Target, the RNA polymerase sigma factor 54 DNA-binding domain-containing protein from Bacillales: MNDQFSSALDASESSAASSTQVKSLLKDYVLNENKTKPLSDQKLADVIKKVHGISVSRRTIAKNREDLNIPSSSRRKEIGS

Starting nanobody, numbered sequentially along the chain: QVQLQESGGGLVQAGGSLRLSCKASGIDIENFVTTWYRQAPGKERELVALIFPGGLTQTVDSVKGRFTISRDNVQNTVYLEMNNLKPEDTAVYYCNAIDIHTLDDYWGQGTQVTVSS

A model of the two together, with the target as the first chain:
Amino acid sequence: MNDQFSSALDASESSAASSTQVKSLLKDYVLNENKTKPLSDQKLADVIKKVHGISVSRRTIAKNREDLNIPSSSRRKEIGS
Amino acid sequence: QVQLQESGGGLVQAGGSLRLSCKASGIDIENFVTTWYRQAPGKERELVALIFPGGLTQTVDSVKGRFTISRDNVQNTVYLEMNNLKPEDTAVYYCNAIDIHTLDDYWGQGTQVTVSS
Repeated sequence: MNDQFSSALDASESSAASSTQVKSLLKDYVLNENKTKPLSDQKLADVIKKVHGISVSRRTIAKNREDLNIPSSSRRKEIGS
Repeated sequence: QVQLQESGGGLVQAGGSLRLSCKASGIDIENFVTTWYRQAPGKERELVALIFPGGLTQTVDSVKGRFTISRDNVQNTVYLEMNNLKPEDTAVYYCNAIDIHTLDDYWGQGTQVTVSS
């Protein structure tokens, strides 16, 4: 475990987040989304704030998602059949 | 009428084990992200573990290896298995279920866990 992760867990700055933490959460939420109604970047920011207490902007979500080579919600949408 | 009812808390010696239950009615718990939070006296509420509709789980590092979250869809119940309990695990434990598409969520009333040294 690196020092950055330990510091984030110890600090009263519980809303502070590393890029690594945000990317891990993005992967998990995208993997578990309804593929016919994928989560927009704004929705991902909202749910991460509500569940994890981590405040990230929509732009930060988009940047980290792109770094992970995850397409936008419209391109992730699976046509139901 | 949606309800989440926690149970399984109590007093236990350090090193002991407890299993918390969060039984849902009025929703199918398998369609929600279900999260256990805890709040110790004088501290802010913190996330402990969660389980996704597809069954993926996450746990925070402070309890990793000691706590396991699971779900029984037939019983409409989410569990938190707590092993090797420590005094710092003493808190009120709350269950939350959230629909990640609507952001509607539901809370239980909490169950006290007290770990004596």

All structures and binding outcomes here came from computation, not from experiment.

## Design 1: CDR1 and CDR2

The predicted outcome of Ile29Leu in CDR1 and Phe52His in CDR2 was a loss of binding relative to the starting nanobody. Position 29 stayed clear of the target, and the histidine lay against target Asp28, Tyr29 and Asn32, as the phenylalanine had. Framework Leu47 lost touch with target Val51, but the contacts did not show which edit was responsible. The starting design was kept.

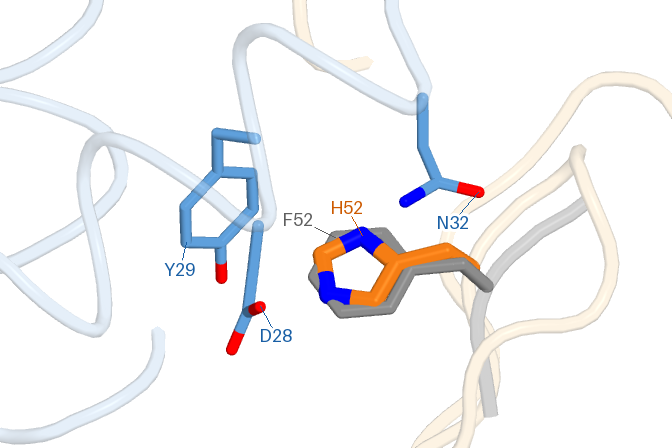
Phe52His beside target Asp28, Tyr29 and Asn32, with the old side chain gray, the new one orange and target residues blue. In every panel, a dashed line is a polar contact in that particular model; some don't hold up in repeat predictions, and the text doesn't count them.

## Design 2: all three loops

Val33Leu in CDR1, Phe52His and Pro53Leu in CDR2, and Ile100Leu in CDR3 made predicted binding stronger. Leu33 reached target Tyr29 and Val51, hydrophobic surface that the shorter valine had missed. His52 kept the phenylalanine's partners, Leu53 grazed target Asn32, and binder Gly54 gained a backbone-to-backbone hydrogen bond with Asn32, perhaps because removing the proline freed the loop.

Leu100 held target Leu39 and Val47 but let go of Tyr29. Binder Leu47 and Ile98 lost contact with target His52 and Val51 respectively, and binder Leu103 lost its backbone hydrogen bond to target Lys50. No single edit could be credited, and all four were carried forward as the best design so far.

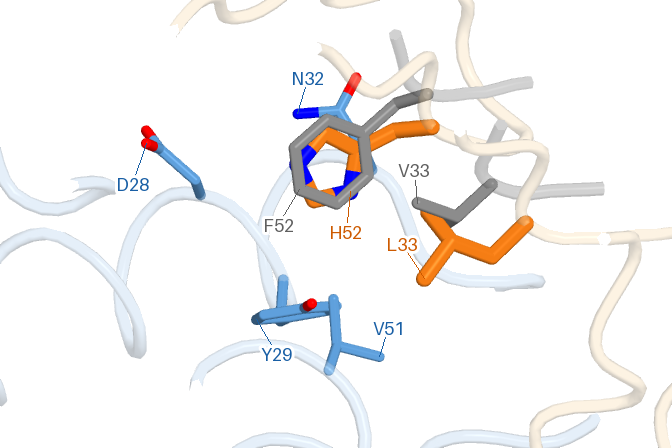
Phe52His and Val33Leu with target Asp28, Tyr29, Asn32 and Val51.

## Design 3: CDR2 and CDR3

Gly55Asn and Thr59Met in CDR2, with Ile98Asp and His101Trp in CDR3, amounted to a large predicted downgrade. The complex could not be modelled reliably. Gly55 and Thr59 had been marginal contacts, but Ile98 had rested against target Lys50, and His101 had touched target Lys37 and Leu39 while hydrogen-bonding to Lys37's backbone and, through its own backbone, to Lys43. Losing a hydrophobic side chain or crowding that polar site may have been costly.

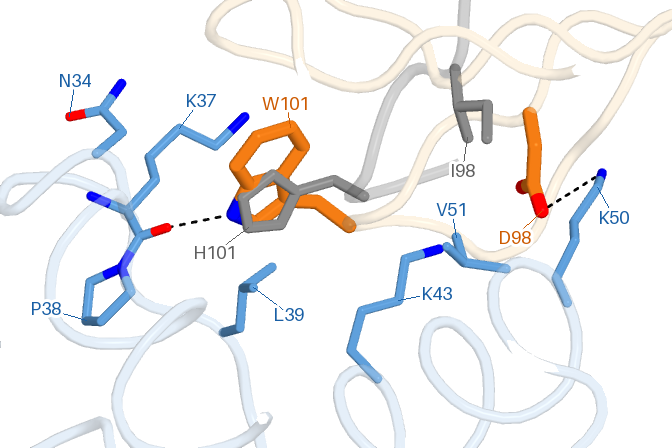
His101Trp and Ile98Asp near target Lys37, Leu39, Lys43 and Lys50.

## Design 4: position 104

Where Asp104Val was made in CDR3, predicted affinity was essentially preserved. Neither side chain engaged the target, which probably explains why the charge was dispensable. Binder Leu100 picked up target Tyr29 without evident benefit, and the edit was not kept.

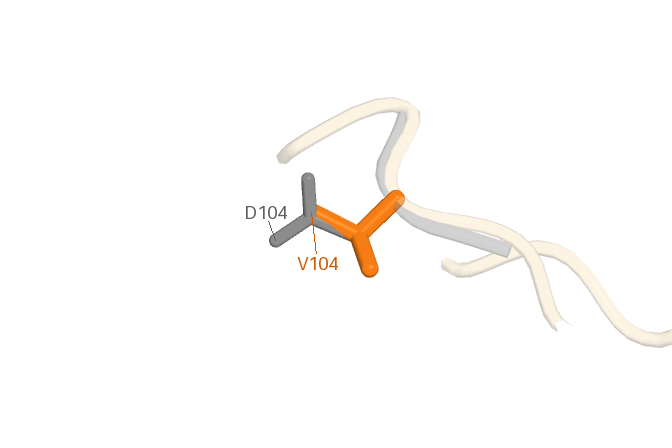
Asp104Val, with no target residue close enough to be drawn.

## Design 5: positions 54 and 59

Taken together, Gly54Lys and Thr59Arg in CDR2 appeared to disfavor binding in the prediction. Lys54 leaned on target Asn32 in place of the glycine's backbone hydrogen bond. Arg59 gave up the threonine's faint contact with target Ser7 and Leu9, and binder His101 came off target Leu39. Added positive charge may have been unwelcome near a lysine-rich surface, though the two edits were not separated.

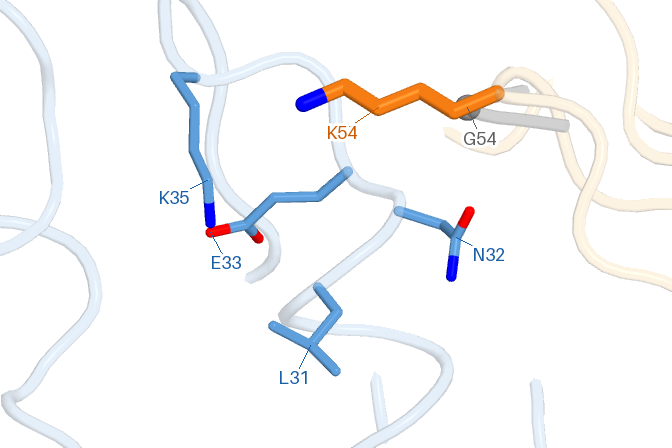
Gly54Lys beside target Leu31, Asn32, Glu33 and Lys35.

## Design 6: positions 53, 100, 101 and 103

The computed outcome of Leu53Lys in CDR2 with Leu100Arg, His101Leu and Leu103Arg in CDR3 was a large loss of binding. No trustworthy bound arrangement emerged. Leu100 had covered target Leu39 and Val47, and Leu103 had lain along Asp46, Val47 and Lys50. Arginines there would plausibly put charge on hydrophobic surface close to target lysines, while Leu101 could not supply the histidine's side-chain hydrogen bond.

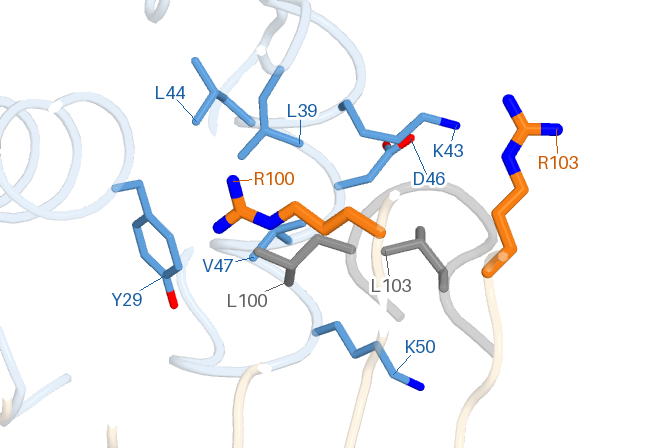
Leu103Arg and Leu100Arg laid onto the earlier design's pose, near target Leu39, Lys43, Val47 and Lys50.

## Design 7: position 98

Ile98Leu in CDR3 made predicted binding stronger. Both residues rested against target Lys50, whose long hydrocarbon stem can accept a nonpolar neighbor. The unchanged contacts did not explain the gain, although moving the branch farther from the backbone may have eased the fit. This became the best design so far.

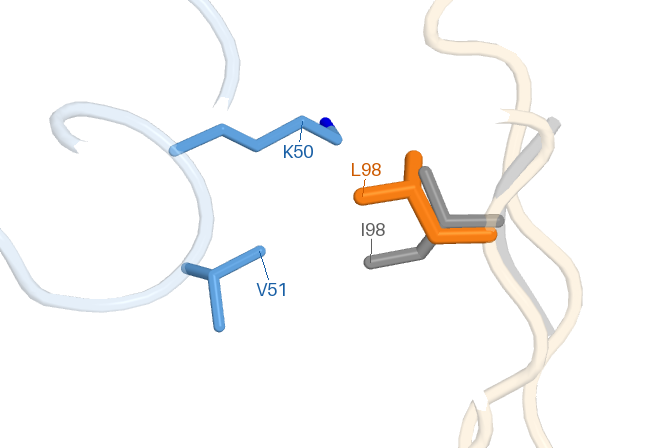
Ile98Leu beside target Lys50 and Val51.

## Design 8: position 32

Phe32Tyr in CDR1 was a neutral edit for predicted binding. Neither ring made lasting contact with the target, so the added hydroxyl apparently had nothing to offer the interface. Phenylalanine was retained.

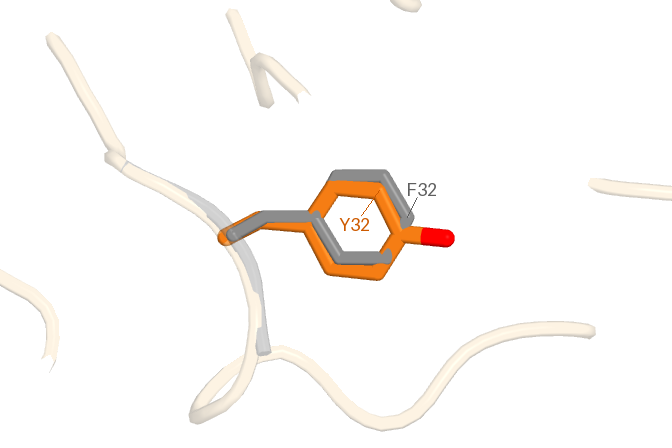
Phe32Tyr, with no target residue near enough to be drawn.

## Design 9: position 54

With Gly54Arg in CDR2, modelled affinity held about level. The glycine's backbone hydrogen bond to target Asn32 gave way to side-chain contact with Asn32 and Lys35, at the price of bringing two positive charges together. These effects may have cancelled. The result also suggested that losing this hydrogen bond was not enough to explain design 5. Glycine stayed.

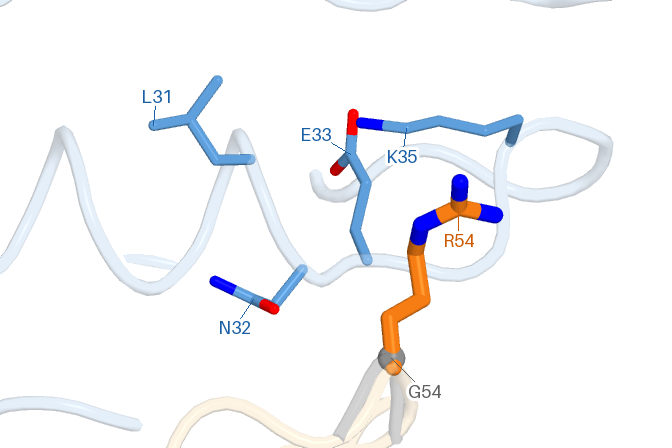
Gly54Arg near target Asn32, Glu33 and Lys35.

## Design 10: positions 98 and 103

As a pair, Leu98Gln and Leu103Trp in CDR3 appeared to disfavor computed binding heavily. The nanobody could not be placed with confidence. In the best design so far, these leucines touched target Lys50 and Asp46 respectively, on the same helix. A polar amide at one position or a bulky ring at the other may have spoiled that fit.

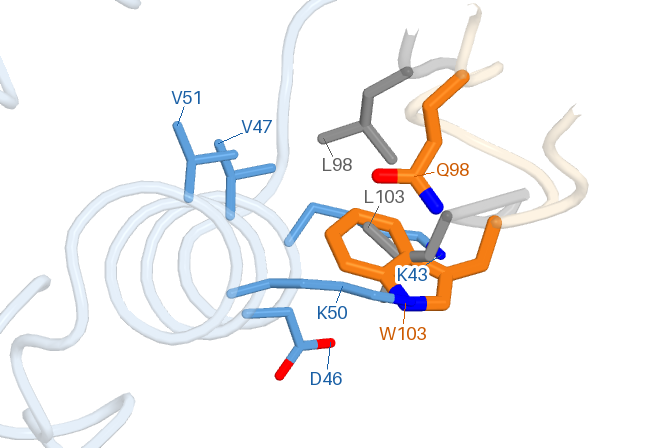
Leu103Trp and Leu98Gln near target Lys43, Asp46, Val47 and Lys50.

## Design 11: position 56

The predicted outcome of Leu56Ile in CDR2 was a loss of binding. Isoleucine kept both the contact and the backbone hydrogen bond with target Asn32, but no longer reached Asp28. Binder Gly54 also lost its hydrogen bond to Asn32. Branching next to the backbone may have restricted how this loop could settle against the helix.

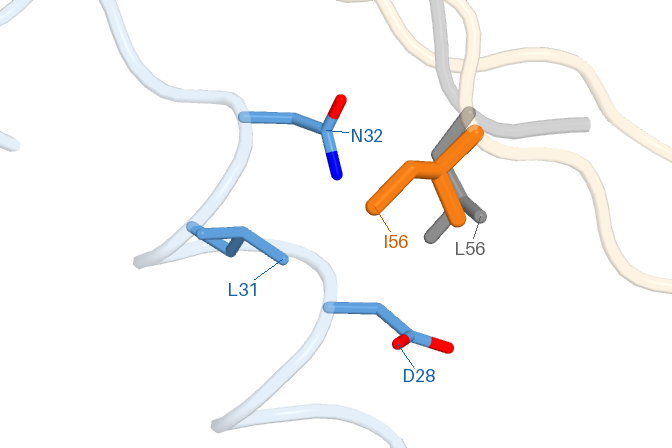
Leu56Ile beside target Asp28, Leu31 and Asn32.

## Design 12: positions 53, 55, 103 and 105

Leu53Tyr and Gly55Asn in CDR2, with Leu103Ile and Asp105Asn in CDR3, made predicted binding weaker. Tyr53 reached target Glu33 and Asn34, Asn55 only brushed Asn32 as the glycine had, and Ile103 added Lys43 and Lys50 to its contact with Asp46. Asn105 still touched target Lys50 but, being uncharged, lost the salt bridge. That loss may have outweighed the broader contact, though it was not tested alone.

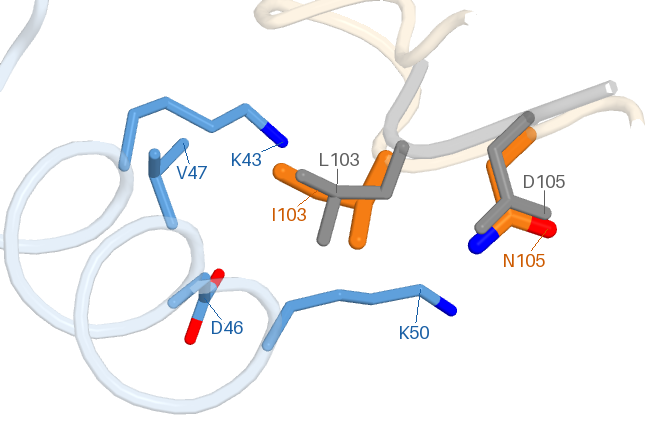
Leu103Ile and Asp105Asn with target Lys43, Asp46, Val47 and Lys50.

## Design 13: positions 50, 53, 98 and 100

Leu50Ile and Leu53Asn in CDR2, with Leu98Glu and Leu100Gln in CDR3, were a steep downgrade to predicted binding. Modelling gave no dependable complex. The CDR2 leucines had touched the target only lightly, so the likelier cause was polar groups replacing the leucines against target Lys50, Leu39 and Val47. Glutamate's potential attraction to Lys50 did not rescue the combination.

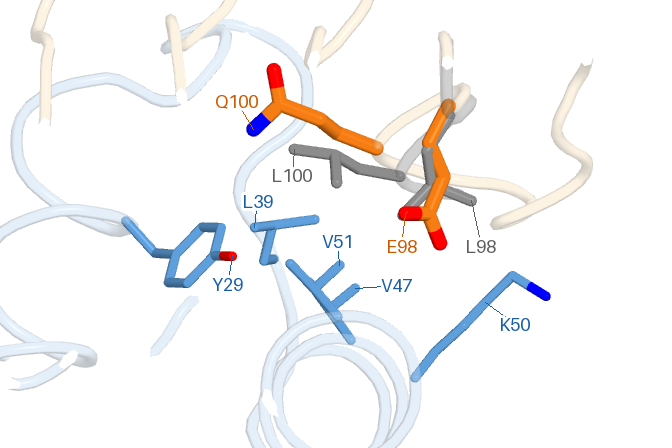
Leu100Gln and Leu98Glu laid onto the earlier design's pose, near target Leu39, Val47 and Lys50.

## Design 14: positions 100 and 103

Where Leu100Trp and Leu103Tyr were made in CDR3, predicted affinity fell sharply. Trp100 kept target Leu39 and reached Tyr29 and Glu33, but left Val47. Tyr103 spread over target Lys43, Asp46, Val47 and Lys50, hydrogen-bonding to the backbone of Asp46 and Val47. Meanwhile, binder Leu33 lost target Val51, and the hydrogen bonds from Gly54 to target Asn32 and from His101 to target Lys37 disappeared. The rings seemed to gain their contacts by displacing the rest of the interface.

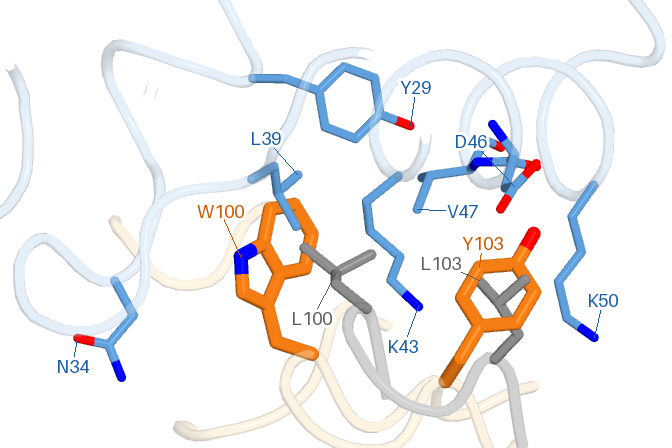
Leu103Tyr and Leu100Trp among target Tyr29, Leu39, Lys43, Asp46, Val47 and Lys50.

## Design 15: position 98

Taken on its own, Leu98Trp in CDR3 appeared to disfavor predicted binding strongly. Tryptophan touched target Val47 and Val51 as well as Lys50, but binder Asp105 lost its close packing with Lys50. The indole was probably too large for a site that suited leucine.

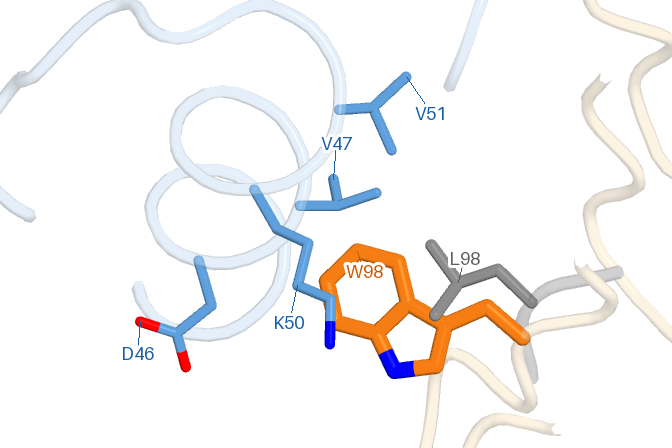
Leu98Trp beside target Asp46, Val47, Lys50 and Val51.

## Design 16: position 100

The computed outcome of Leu100Tyr in CDR3 was a large loss of binding. Tyrosine kept target Leu39 but lost Val47. A rigid ring with a polar tip apparently could not sit between these two aliphatic side chains as leucine did.

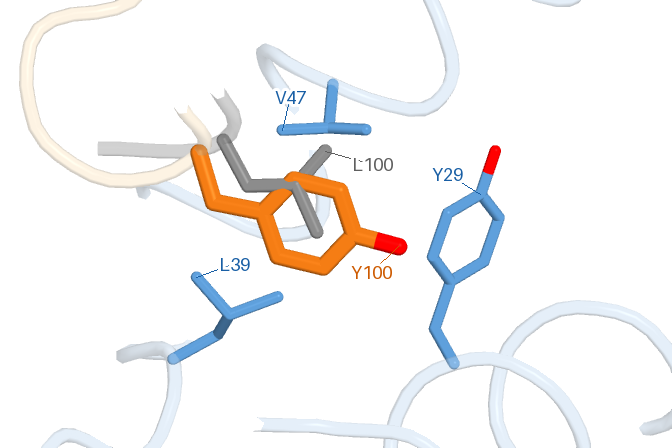
Leu100Tyr with target Tyr29, Leu39 and Val47.

## Design 17: positions 56 and 58

Leu56Gly and Gln58Gly in CDR2 made predicted binding stronger. Gly56 kept the backbone hydrogen bond to target Asn32 but shed the leucine's side-chain contacts with Asp28 and Asn32. Gly58 gave up both a contact with target Leu9 and a hydrogen bond to Asp28. The contacts alone could not explain the gain. Glycine's flexibility may have let the loop settle more comfortably, which would fit the predicted cost of the more restrictive Ile56. Both edits were carried forward as the best design so far.

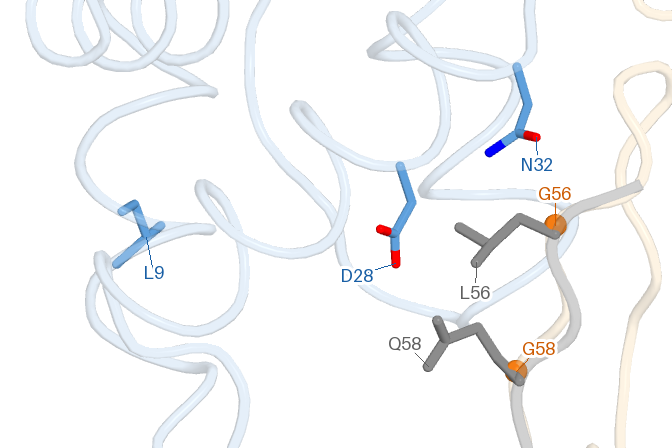
Leu56Gly and Gln58Gly near target Leu9, Asp28 and Asn32.

## Design 18: positions 100 and 103

Leu100Phe and Leu103Met in CDR3 were a downgrade to modelled binding. Phe100 held target Leu39 and Val47, adding Tyr29 and a backbone hydrogen bond to Lys43. Met103 added target Val47 to Lys43 and Asp46. However, binder His101 lost target Leu39, so extra bulk may again have disturbed a neighbor.

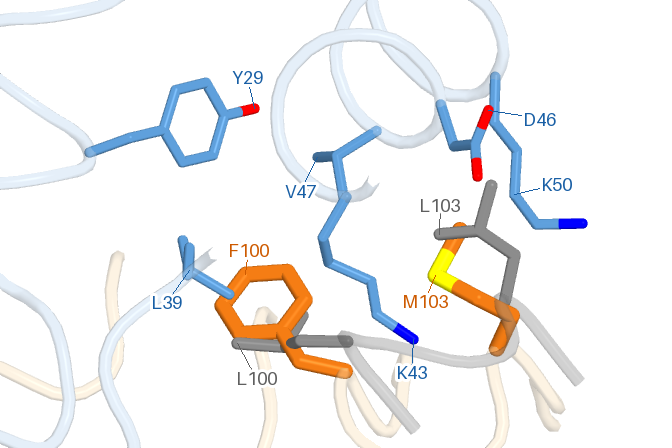
Leu100Phe and Leu103Met with target Tyr29, Leu39, Lys43, Asp46 and Val47.

## Design 19: positions 56, 100, 103 and 105

With Gly56Pro in CDR2 and Leu100Gly, Leu103Val and Asp105Asn in CDR3, predicted affinity dropped steeply. No credible binding geometry was found. Proline would stiffen CDR2 and remove a backbone amide hydrogen near target Asn32. The CDR3 edits would uncover target Leu39 and Val47, shorten the reach to Lys43 and Asp46, and remove the salt bridge to Lys50. Any of these could have contributed.

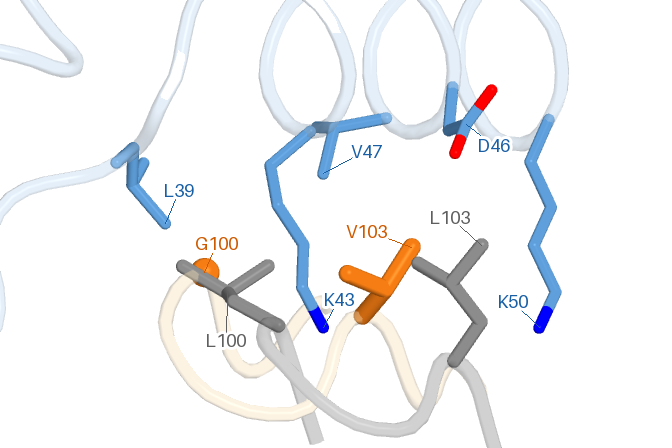
Leu103Val and Leu100Gly near target Leu39, Lys43, Asp46 and Val47.

## The best design overall

Design 17 was the best, with a confidently modelled interface and far better predicted binding than the start. It carried Val33Leu, Phe52His, Pro53Leu, Leu56Gly, Gln58Gly, Ile98Leu and Ile100Leu.

Final sequence: QVQLQESGGGLVQAGGSLRLSCKASGIDIENFLTTWYRQAPGKERELVALIHLGGGTGTVDSVKGRFTISRDNVQNTVYLEMNNLKPEDTAVYYCNALDLHTLDDYWGQGTQVTVSS

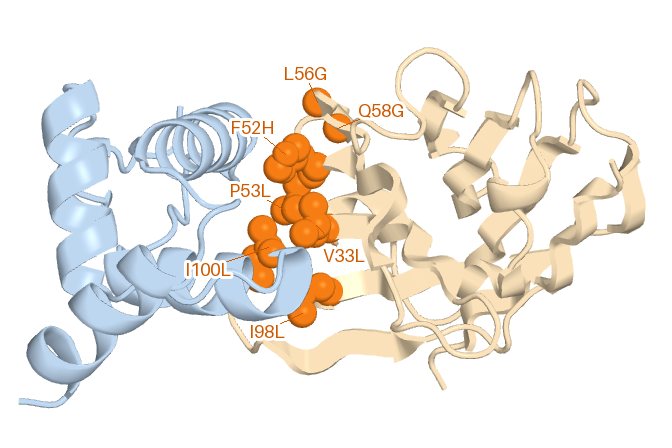
The whole final complex, with the target pale blue, the binder pale orange and side chains that differ from the start as orange spheres.

## What the target wants

The predictions favored medium-sized aliphatic side chains in CDR3: Leu98 against target Lys50, Leu100 across Leu39 and Val47, and Leu103 along Lys43 and Asp46. Beside them, binder His101 hydrogen-bonded to target Lys37 and Lys43, and Asp105 supplied a negative charge for Lys50. Both were replaced only in combinations, so their individual importance remained an inference.

Outside CDR3, the favored arrangement had binder Leu33 covering target Tyr29 and Val51, a ring at position 52 against Asp28, Tyr29 and Asn32, and a glycine-rich CDR2 whose backbone bonded to Asn32 at positions 54 and 56. Edits at binder positions 32 and 104, which lacked target contacts, made little difference.

The predictions argued against large aromatic residues at binder positions 98 and 100, isoleucine at 56, and combinations that put polar or charged residues in place of the CDR3 leucines or neutralized Asp105. They favored side chains that fitted without disturbing their neighbors over those that simply touched more of the target.